# Reading a nanobody's interface with a LuxR-type domain

The target is an HTH luxR-type domain-containing protein from Actinomycetes, and the sequence used here may be only one domain of it. Domains of this family are best known as the DNA-binding parts of bacterial transcription regulators. The binder is a nanobody, a single antibody domain that usually meets its target through three loops, CDR1, CDR2 and CDR3.

Target sequence: MAEPPAPGVAALTAQEEQIAQLAASGLTNKEIAHRLFLSHRTVGAHLYRVFPKLGVTSRAGLRDALGSGGSGGRAMPSRTPRPPP

Starting nanobody: EVQLVESGGGVVQPGGSLRLSCAASGSTVSRSVMAWYRQAPGKQRELVALINAGGNIYSADSVKGRFTISRVNAKDTVYLQMNSLRPEDTALYYCYMLRNRRGVLSQYWGQGTLVTVSS

Predicted structure:
Amino acid sequence: MAEPPAPGVAALTAQEEQIAQLAASGLTNKEIAHRLFLSHRTVGAHLYRVFPKLGVTSRAGLRDALGSGGSGGRAMPSRTPRPPP
Amino acid sequence: EVQLVESGGGVVQPGGSLRLSCAASGSTVSRSVMAWYRQAPGKQRELVALINAGGNIYSADSVKGRFTISRVNAKDTVYLQMNSLRPEDTALYYCYMLRNRRGVLSQYWGQGTLVTVSS
């Protein structure tokens, strides 16, 4: 008998990934809700469930938890212009 | 591309200790959420311990004080030190990585290493 897909194979659901990505990029709950056609309360509930899966207690720690502080600080190179082809 | 390979599982008596290892290839572990999950027969997979890219650690209440997650970035390896083992800790233990590349999240799982706690 074929079994249904195994729930929990992914620690974050697809919607949780999407909400976590947007929150980590700096969007507020209201902005995320507007983009995803959800209420801001629903977005908050999703983030609350996401936080323990990322080892954070609040939204403030989310960027650091995901390592999304951007590309590593690059020393400003001496002027090396790279025009696109 | 990203592969996670667990090792260190085995059979141990109650009260014993094991150290699980998870070697990552194709990605670094330092900028990822790394975790150990476990799944006992007939149960759902559950989070055991986690270390995130910022270095914060979380452990499930059922293992607090007994299990310690750690990360050695130079080896791209994550460990789970398991002390004071109990029969209810018997499970397949999976390494997990949540990788973030420029805002795109990807999740990776190892194959699992079996831990059996039995007298």

Residues are numbered sequentially along each chain, so the nanobody numbers don't follow an antibody scheme. Everything below, shapes and outcomes alike, comes from a structural model: these are likely effects, not measured ones.

## The site on the target

The starting nanobody sits on a surface built from helices and the loops beside them. The target's helices offer E17, Q21, K53, L54, D64, A65 and L66, and its loops add A11, L12, G55 and G67. This is a mixed surface, with small and greasy residues, a few charges, and stretches of backbone that can accept or donate hydrogen bonds.

Each mutant below is compared with the parent sequence, meaning the best design up to that point. A mutant that scores above the parent replaces it.

## First contacts in CDR2, CDR1 and CDR3

What happens if a CDR2 leucine grows into an aromatic ring while a CDR3 tyrosine shrinks? The mutant is L50→F + Y96→S. In the parent, the binder's L50 rests against the target's K53 and L54, and its Y96 against the target's A11. The predicted effect is strongly negative, and the parent stays. The model finds no dependable placement for the mutant, so there are no new contacts to read. The serine gives up an aromatic ring and the phenylalanine adds bulk, but the pair can't tell us which matters more.

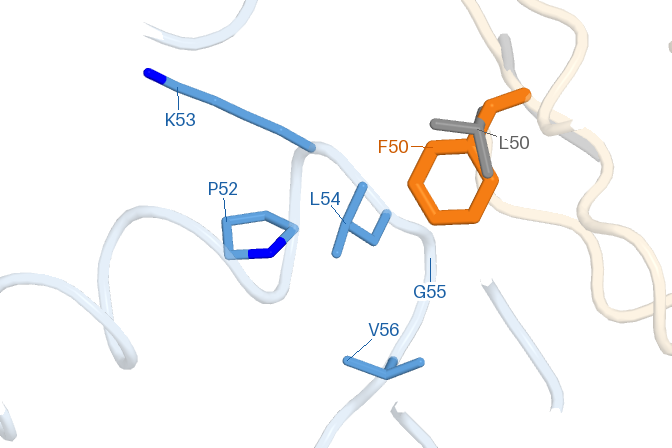
The replacement L50→F, with the old side chain in gray and the new one in orange, near the target's K53, L54 and G55 in blue. Each close-up shows one of several predicted models, with close polar atoms joined by dashes; a bond that most other predictions lack is treated as absent in the text.

Can threonine stand in for asparagine at position 52 of CDR2? In the parent, the side chain of N52 hydrogen-bonds to the target's backbone at L54 and G55, and also touches A65. The mutant N52→T scores far below the parent and is dropped. Its pose is too uncertain to show what replaces those bonds. Threonine is polar too, but it lacks asparagine's amide group, which is probably what the site misses.

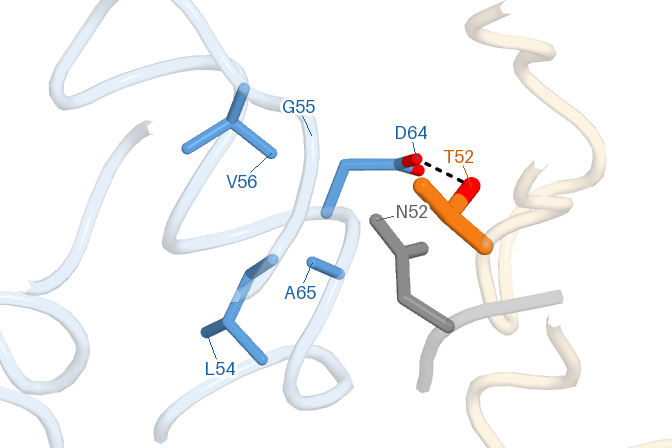
The replacement N52→T near the target's L54, G55 and A65.

Next comes a change in two loops at once, R31→K in CDR1 + L105→N in CDR3. How much do these positions matter? The side chain of R31 hydrogen-bonds to the backbone of the target's G67, while L105 lies against E17, Q21 and L66. This mutant is a far poorer predicted binder, so the parent is kept. Again the model can't settle on a pose. Lysine keeps the positive charge at 31, whereas asparagine puts a polar group where a greasy one was, so the change at 105 is the likelier culprit, though this mutant alone can't prove it.

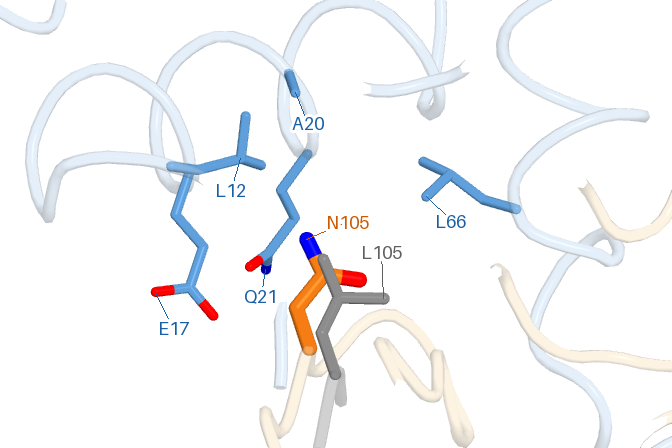
The replacement L105→N near the target's E17, Q21 and L66.

## Positions 58, 103 and 31

What do two asparagines do at places where the parent has little contact? The mutant is Y58→N in CDR2 + G103→N in CDR3. Y58 only grazes the target's P52, and G103 only grazes Q21. The mutant is a better predicted binder and becomes the new parent. The side chain of N58 now hydrogen-bonds to the backbone of P52, N103 lightly meets Q21 and S25, and the unchanged L50 also reaches G55. The new hydrogen bond may help, but the two replacements were never separated, so neither can claim the gain.

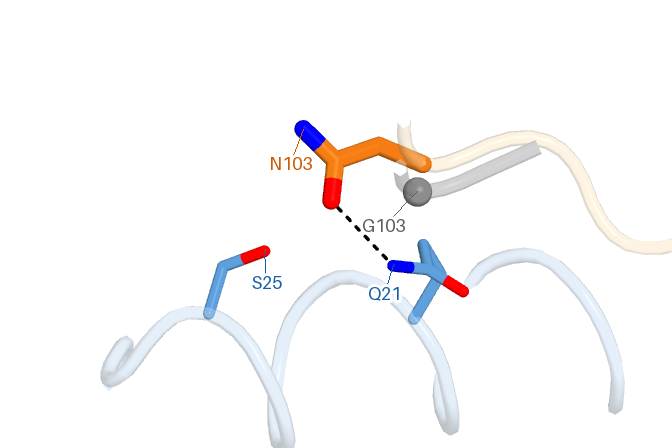
The replacement G103→N near the target's Q21 and S25, with the old binder laid onto the new pose.

Does the arginine at 31 still earn its place? The mutant R31→G + I57→T tests it along with a CDR2 neighbor. In this parent, R31 makes only slight contact with the target's L66 and G67, and I57 has no lasting contact at all. The mutant is expected to be a weaker binder, and the parent stays. Yet G31 still grazes the same two residues, and T57 is as idle as I57 was. The contacts don't explain the loss.

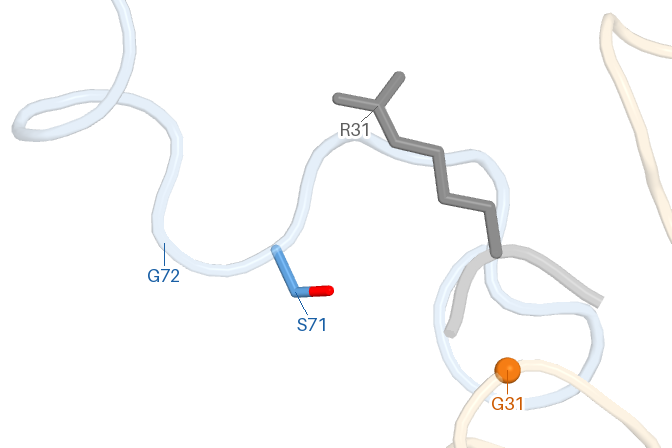
The replacement R31→G near the target's S71 and G72.

## The later part of CDR3

Could position 107 use a charge? In the parent, the side chain of Q107 hydrogen-bonds to the target's backbone at A11 and L12. The mutant Q107→R scores above the parent and is carried forward. R107 forms a salt bridge with the target's E17, although the binder's L98 loses its contact with L12. Pairing opposite charges is the likely source of the gain.

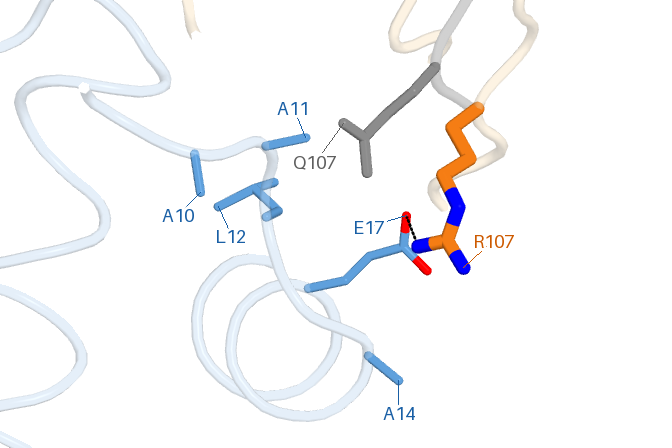
The replacement Q107→R near the target's A11, L12 and E17.

Is leucine special at 105, or will another greasy side chain do? L105 touches the target's E17, Q21 and L66, and its backbone hydrogen-bonds to Q21. The mutant L105→M comes out level with the parent, which is kept. M105 covers the same three residues and adds A20. The backbone bond to Q21 now comes from N103, while the side chain of N100 loses its bond to the backbone of L66. Leucine and methionine are both hydrophobic and similar in size, which fits the even result.

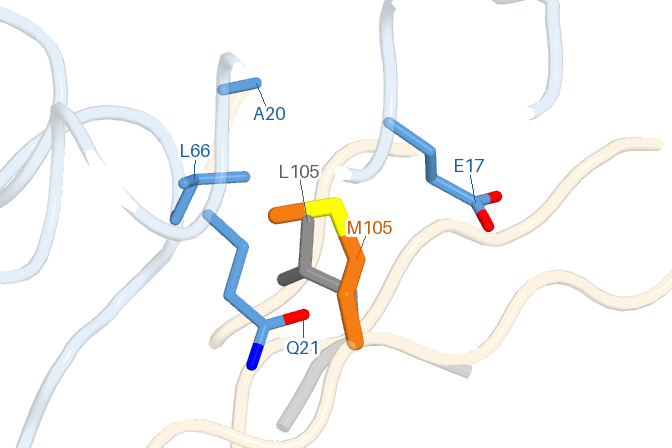
The replacement L105→M near the target's E17, A20, Q21 and L66.

## Position 54 and its CDR3 partners

What if the CDR2 glycine gains a greasy side chain while a CDR3 tyrosine loses its hydroxyl? The mutant is G54→I + Y96→F. G54 shares a backbone-to-backbone hydrogen bond with the target's D64, and Y96 now only brushes L12. The predicted effect is close to neutral, so the parent stays. I54 trades the backbone bond for side-chain contact with D64, and F96 has no lasting contact. Elsewhere L98 meets L12, L105 meets A20, and the backbone of N103 bonds to Q21. Gains and losses seem to balance.

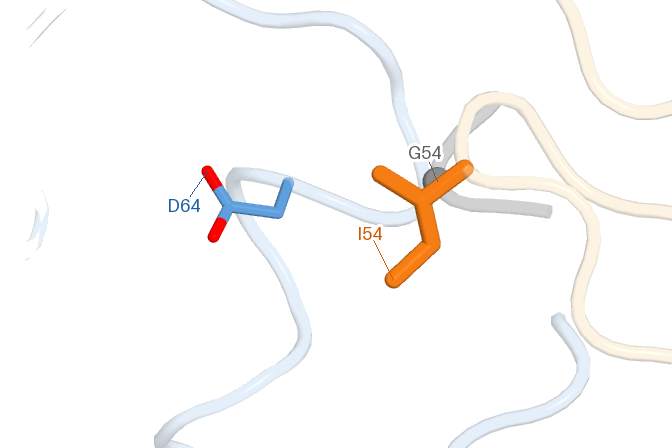
The replacement G54→I near the target's D64.

Does position 107 need its charge, or just a sizeable side chain? R107 holds its salt bridge with the target's E17, and the mutant R107→I removes it. This one is a far poorer predicted binder, and R107 remains. No trustworthy pose emerges. Isoleucine can't pair with an acidic residue, which is the likely reason.

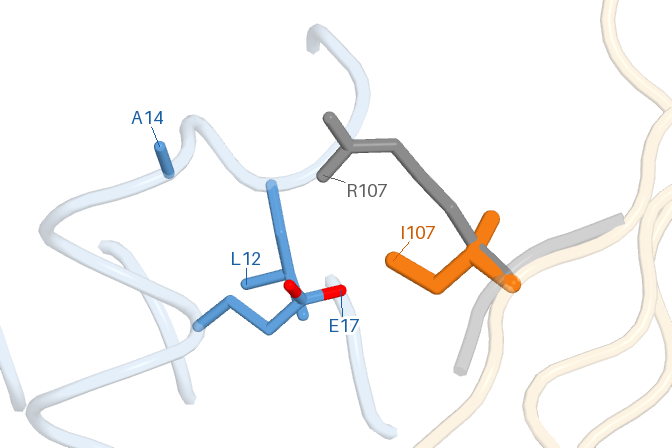
The replacement R107→I near the target's L12 and E17, with the mutant laid onto the parent's pose.

How small can the side chain at 105 become? The mutant G54→Q + L105→A changes it together with the glycine that bonds to D64 through its backbone. L105 still touches E17, Q21 and L66 in the parent. The mutant scores far below the parent and goes no further, with its placement left unresolved. Alanine is hydrophobic but much smaller than leucine, so lost contact area is a plausible cause, though Q54 may share the blame.

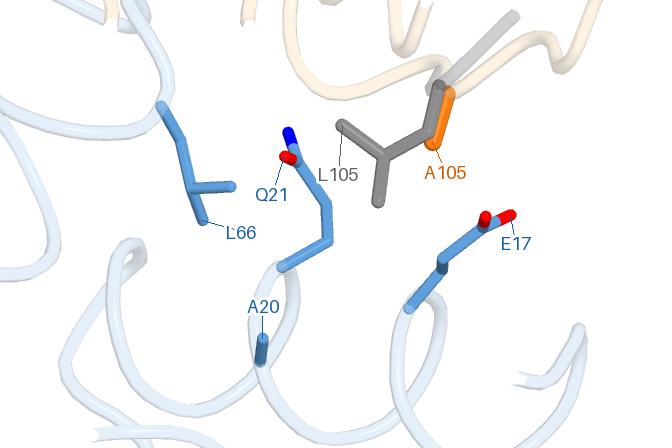
The replacement L105→A near the target's E17, Q21 and L66.

And a negative charge in the same place? The mutant G54→L + L105→D alters the same two positions, with the same parent contacts at stake. It is expected to be a much weaker binder, and the parent holds. The model offers no reliable pose here either. Aspartate next to the target's acidic E17 would likely be unwelcome, but L54 changed too.

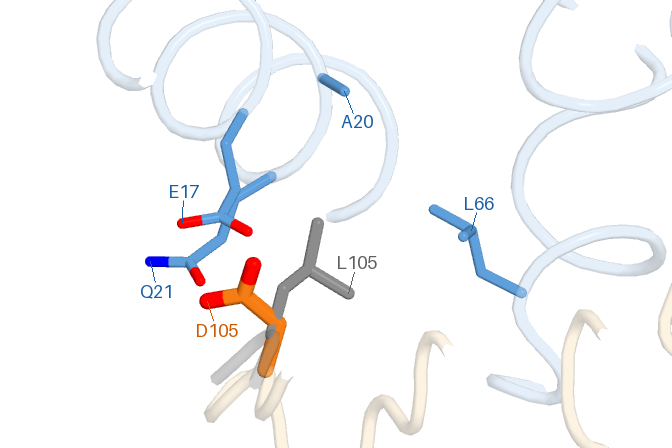
The replacement L105→D near the target's E17, Q21 and L66, with the mutant laid onto the parent's pose.

Would a positive charge fare differently, given that E17 is close by? The mutant L105→R changes nothing else, so it puts the question cleanly. The predicted effect is strongly negative, and L105 stays. The pose is lost once more. Arginine could in principle pair with E17, but it is a poor substitute for a greasy side chain beside L66.

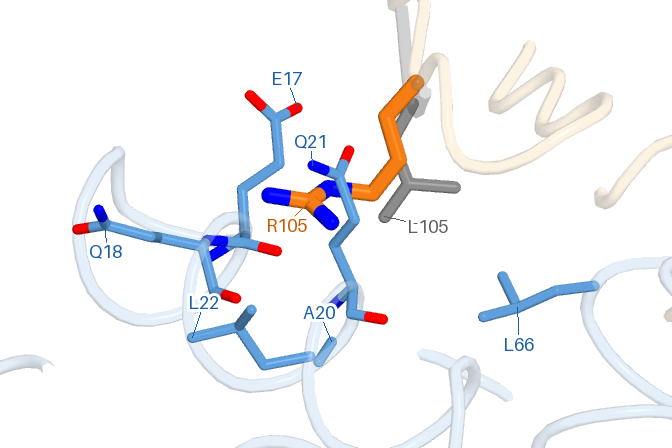
The replacement L105→R near the target's E17, Q21 and L66, with the mutant laid onto the parent's pose.

## Position 100 beside the target's L66

What does a long, greasy side chain do at position 100? The mutant is G54→I + N100→M. G54 has its backbone bond with D64, while the side chain of N100 hydrogen-bonds to the backbone of L66 and to S68. The mutant scores above the parent and takes its place. M100 spreads over Q21, A24, S25, L66 and S68 and shares a backbone-to-backbone hydrogen bond with L66, while I54 rests on D64. The binder's V33 also reaches L54, A53 reaches A65, and L98 reaches L66. Methionine's greater length and greasiness probably suit this patch, but I54 arrived with it.

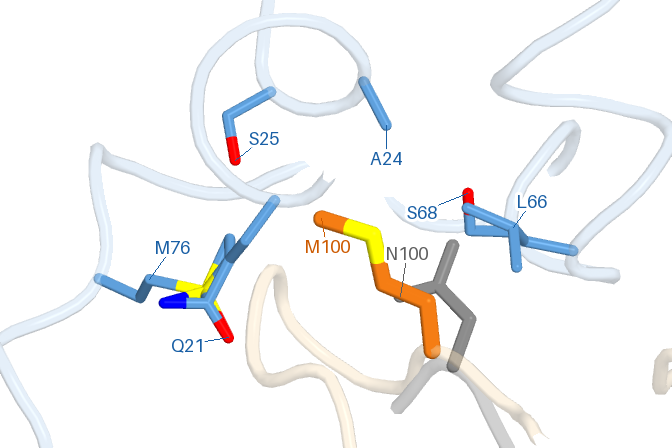
The replacement N100→M near the target's Q21, A24, S25, L66 and S68, with the old binder laid onto the new pose.

So which of the two matters? The mutant M100→N restores the asparagine and leaves I54 in place, putting all of M100's contacts at stake. It is a far poorer predicted binder, so M100 stays. N100 recovers its side-chain bond to the backbone of L66, and R107 gains one to the backbone of L12. But R31 loses its bond to G67, V33 its contact with L54, and R107 its packing against E17. With I54 present, at least, the broad greasy contact of methionine appears to be worth more than asparagine's hydrogen bond.

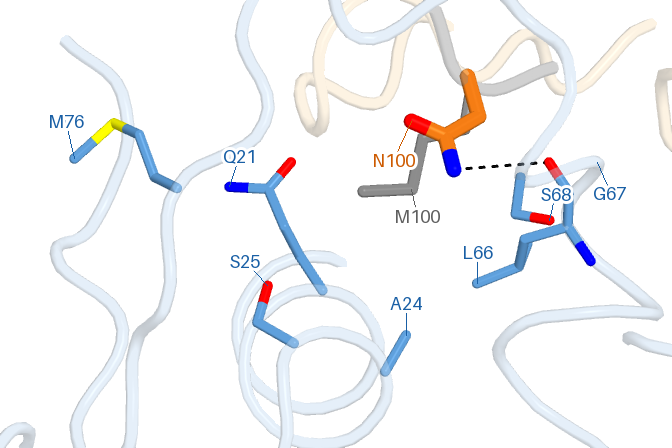
The replacement M100→N near the target's Q21, A24, S25, L66 and S68.

## CDR2 against L54, G55 and A65

If greasy side chains suit positions 54 and 100, does one suit 52? The side chain of N52 still bonds to the target's backbone at L54 and G55 and touches A65. The mutant N52→I scores far below the parent, and N52 is kept. The model can't place it with any confidence. Like threonine, isoleucine lacks the amide, and it can't form side-chain hydrogen bonds at all.

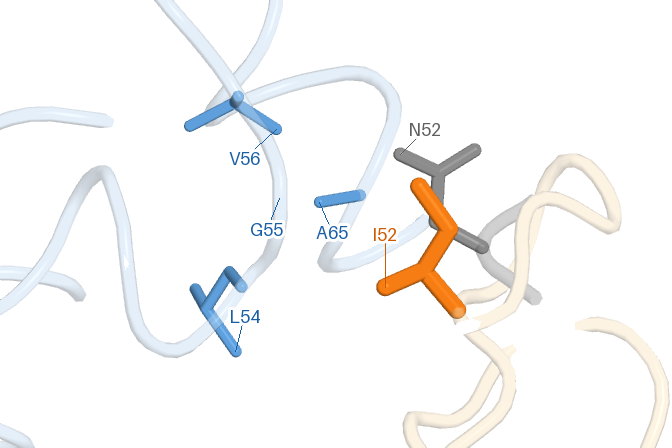
The replacement N52→I near the target's L54, G55 and A65.

Finally, what if A53 is trimmed and position 58 becomes aromatic again? The mutant is A53→G + N58→F. A53 shares a backbone-to-backbone hydrogen bond with the target's A65 and touches it with its side chain, while the side chain of N58 bonds to the backbone of P52. The predicted effect is negative, and the parent stands. G53 keeps the backbone bond but loses the side-chain contact, and F58 merely skims P52. Either loss could contribute.

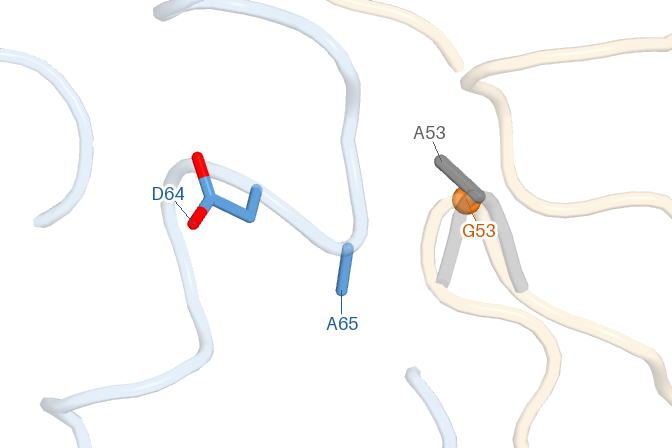
The replacement A53→G near the target's D64 and A65, with the old binder laid onto the new pose.

## The whole interface

The best design carries five replacements relative to the start: G54→I, Y58→N, N100→M, G103→N and Q107→R. It is expected to be a far stronger binder than the starting nanobody, and the model places it with confidence.

Final nanobody: EVQLVESGGGVVQPGGSLRLSCAASGSTVSRSVMAWYRQAPGKQRELVALINAIGNINSADSVKGRFTISRVNAKDTVYLQMNSLRPEDTALYYCYMLRMRRNVLSRYWGQGTLVTVSS

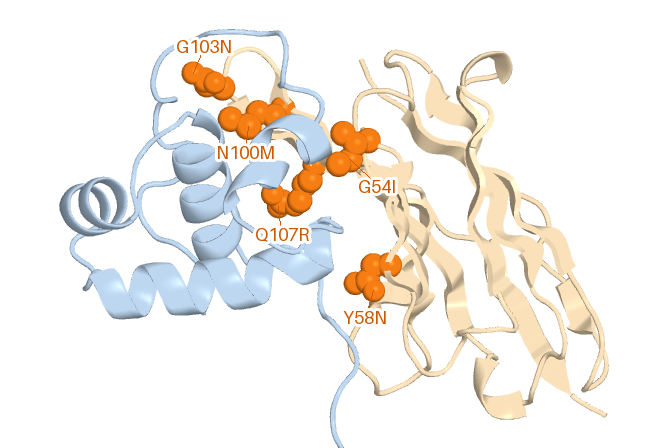
The whole final complex, with the target in pale blue, the binder in pale orange, and the side chains that differ from the start as orange spheres.

## What this target wants from a binder

The predictions favor a greasy CDR3 core. Position 105 wants a hydrophobic side chain of leucine's or methionine's size against E17, Q21 and L66. Arginine fails there on its own, and asparagine, alanine and aspartate fail in company with other changes. Position 100 favors methionine over asparagine, at least when I54 is present.

Around that core, the predictions favor specific polar contacts. Position 107 does best with arginine facing the acidic E17, better than glutamine and far better than isoleucine. Position 52 wants asparagine, whose side chain bonds to the backbone of L54 and G55, and neither threonine nor isoleucine replaces it.

Other lessons are softer. Asparagine at 58 looks preferable to tyrosine or phenylalanine, and alanine at 53 to glycine, but those comparisons always included a second change. The same doubt covers N103, I54, and the losses seen when L50 or R31 was altered. What the predictions most clearly advise against is placing a charge at 105, removing the charge at 107, or giving up the asparagine at 52.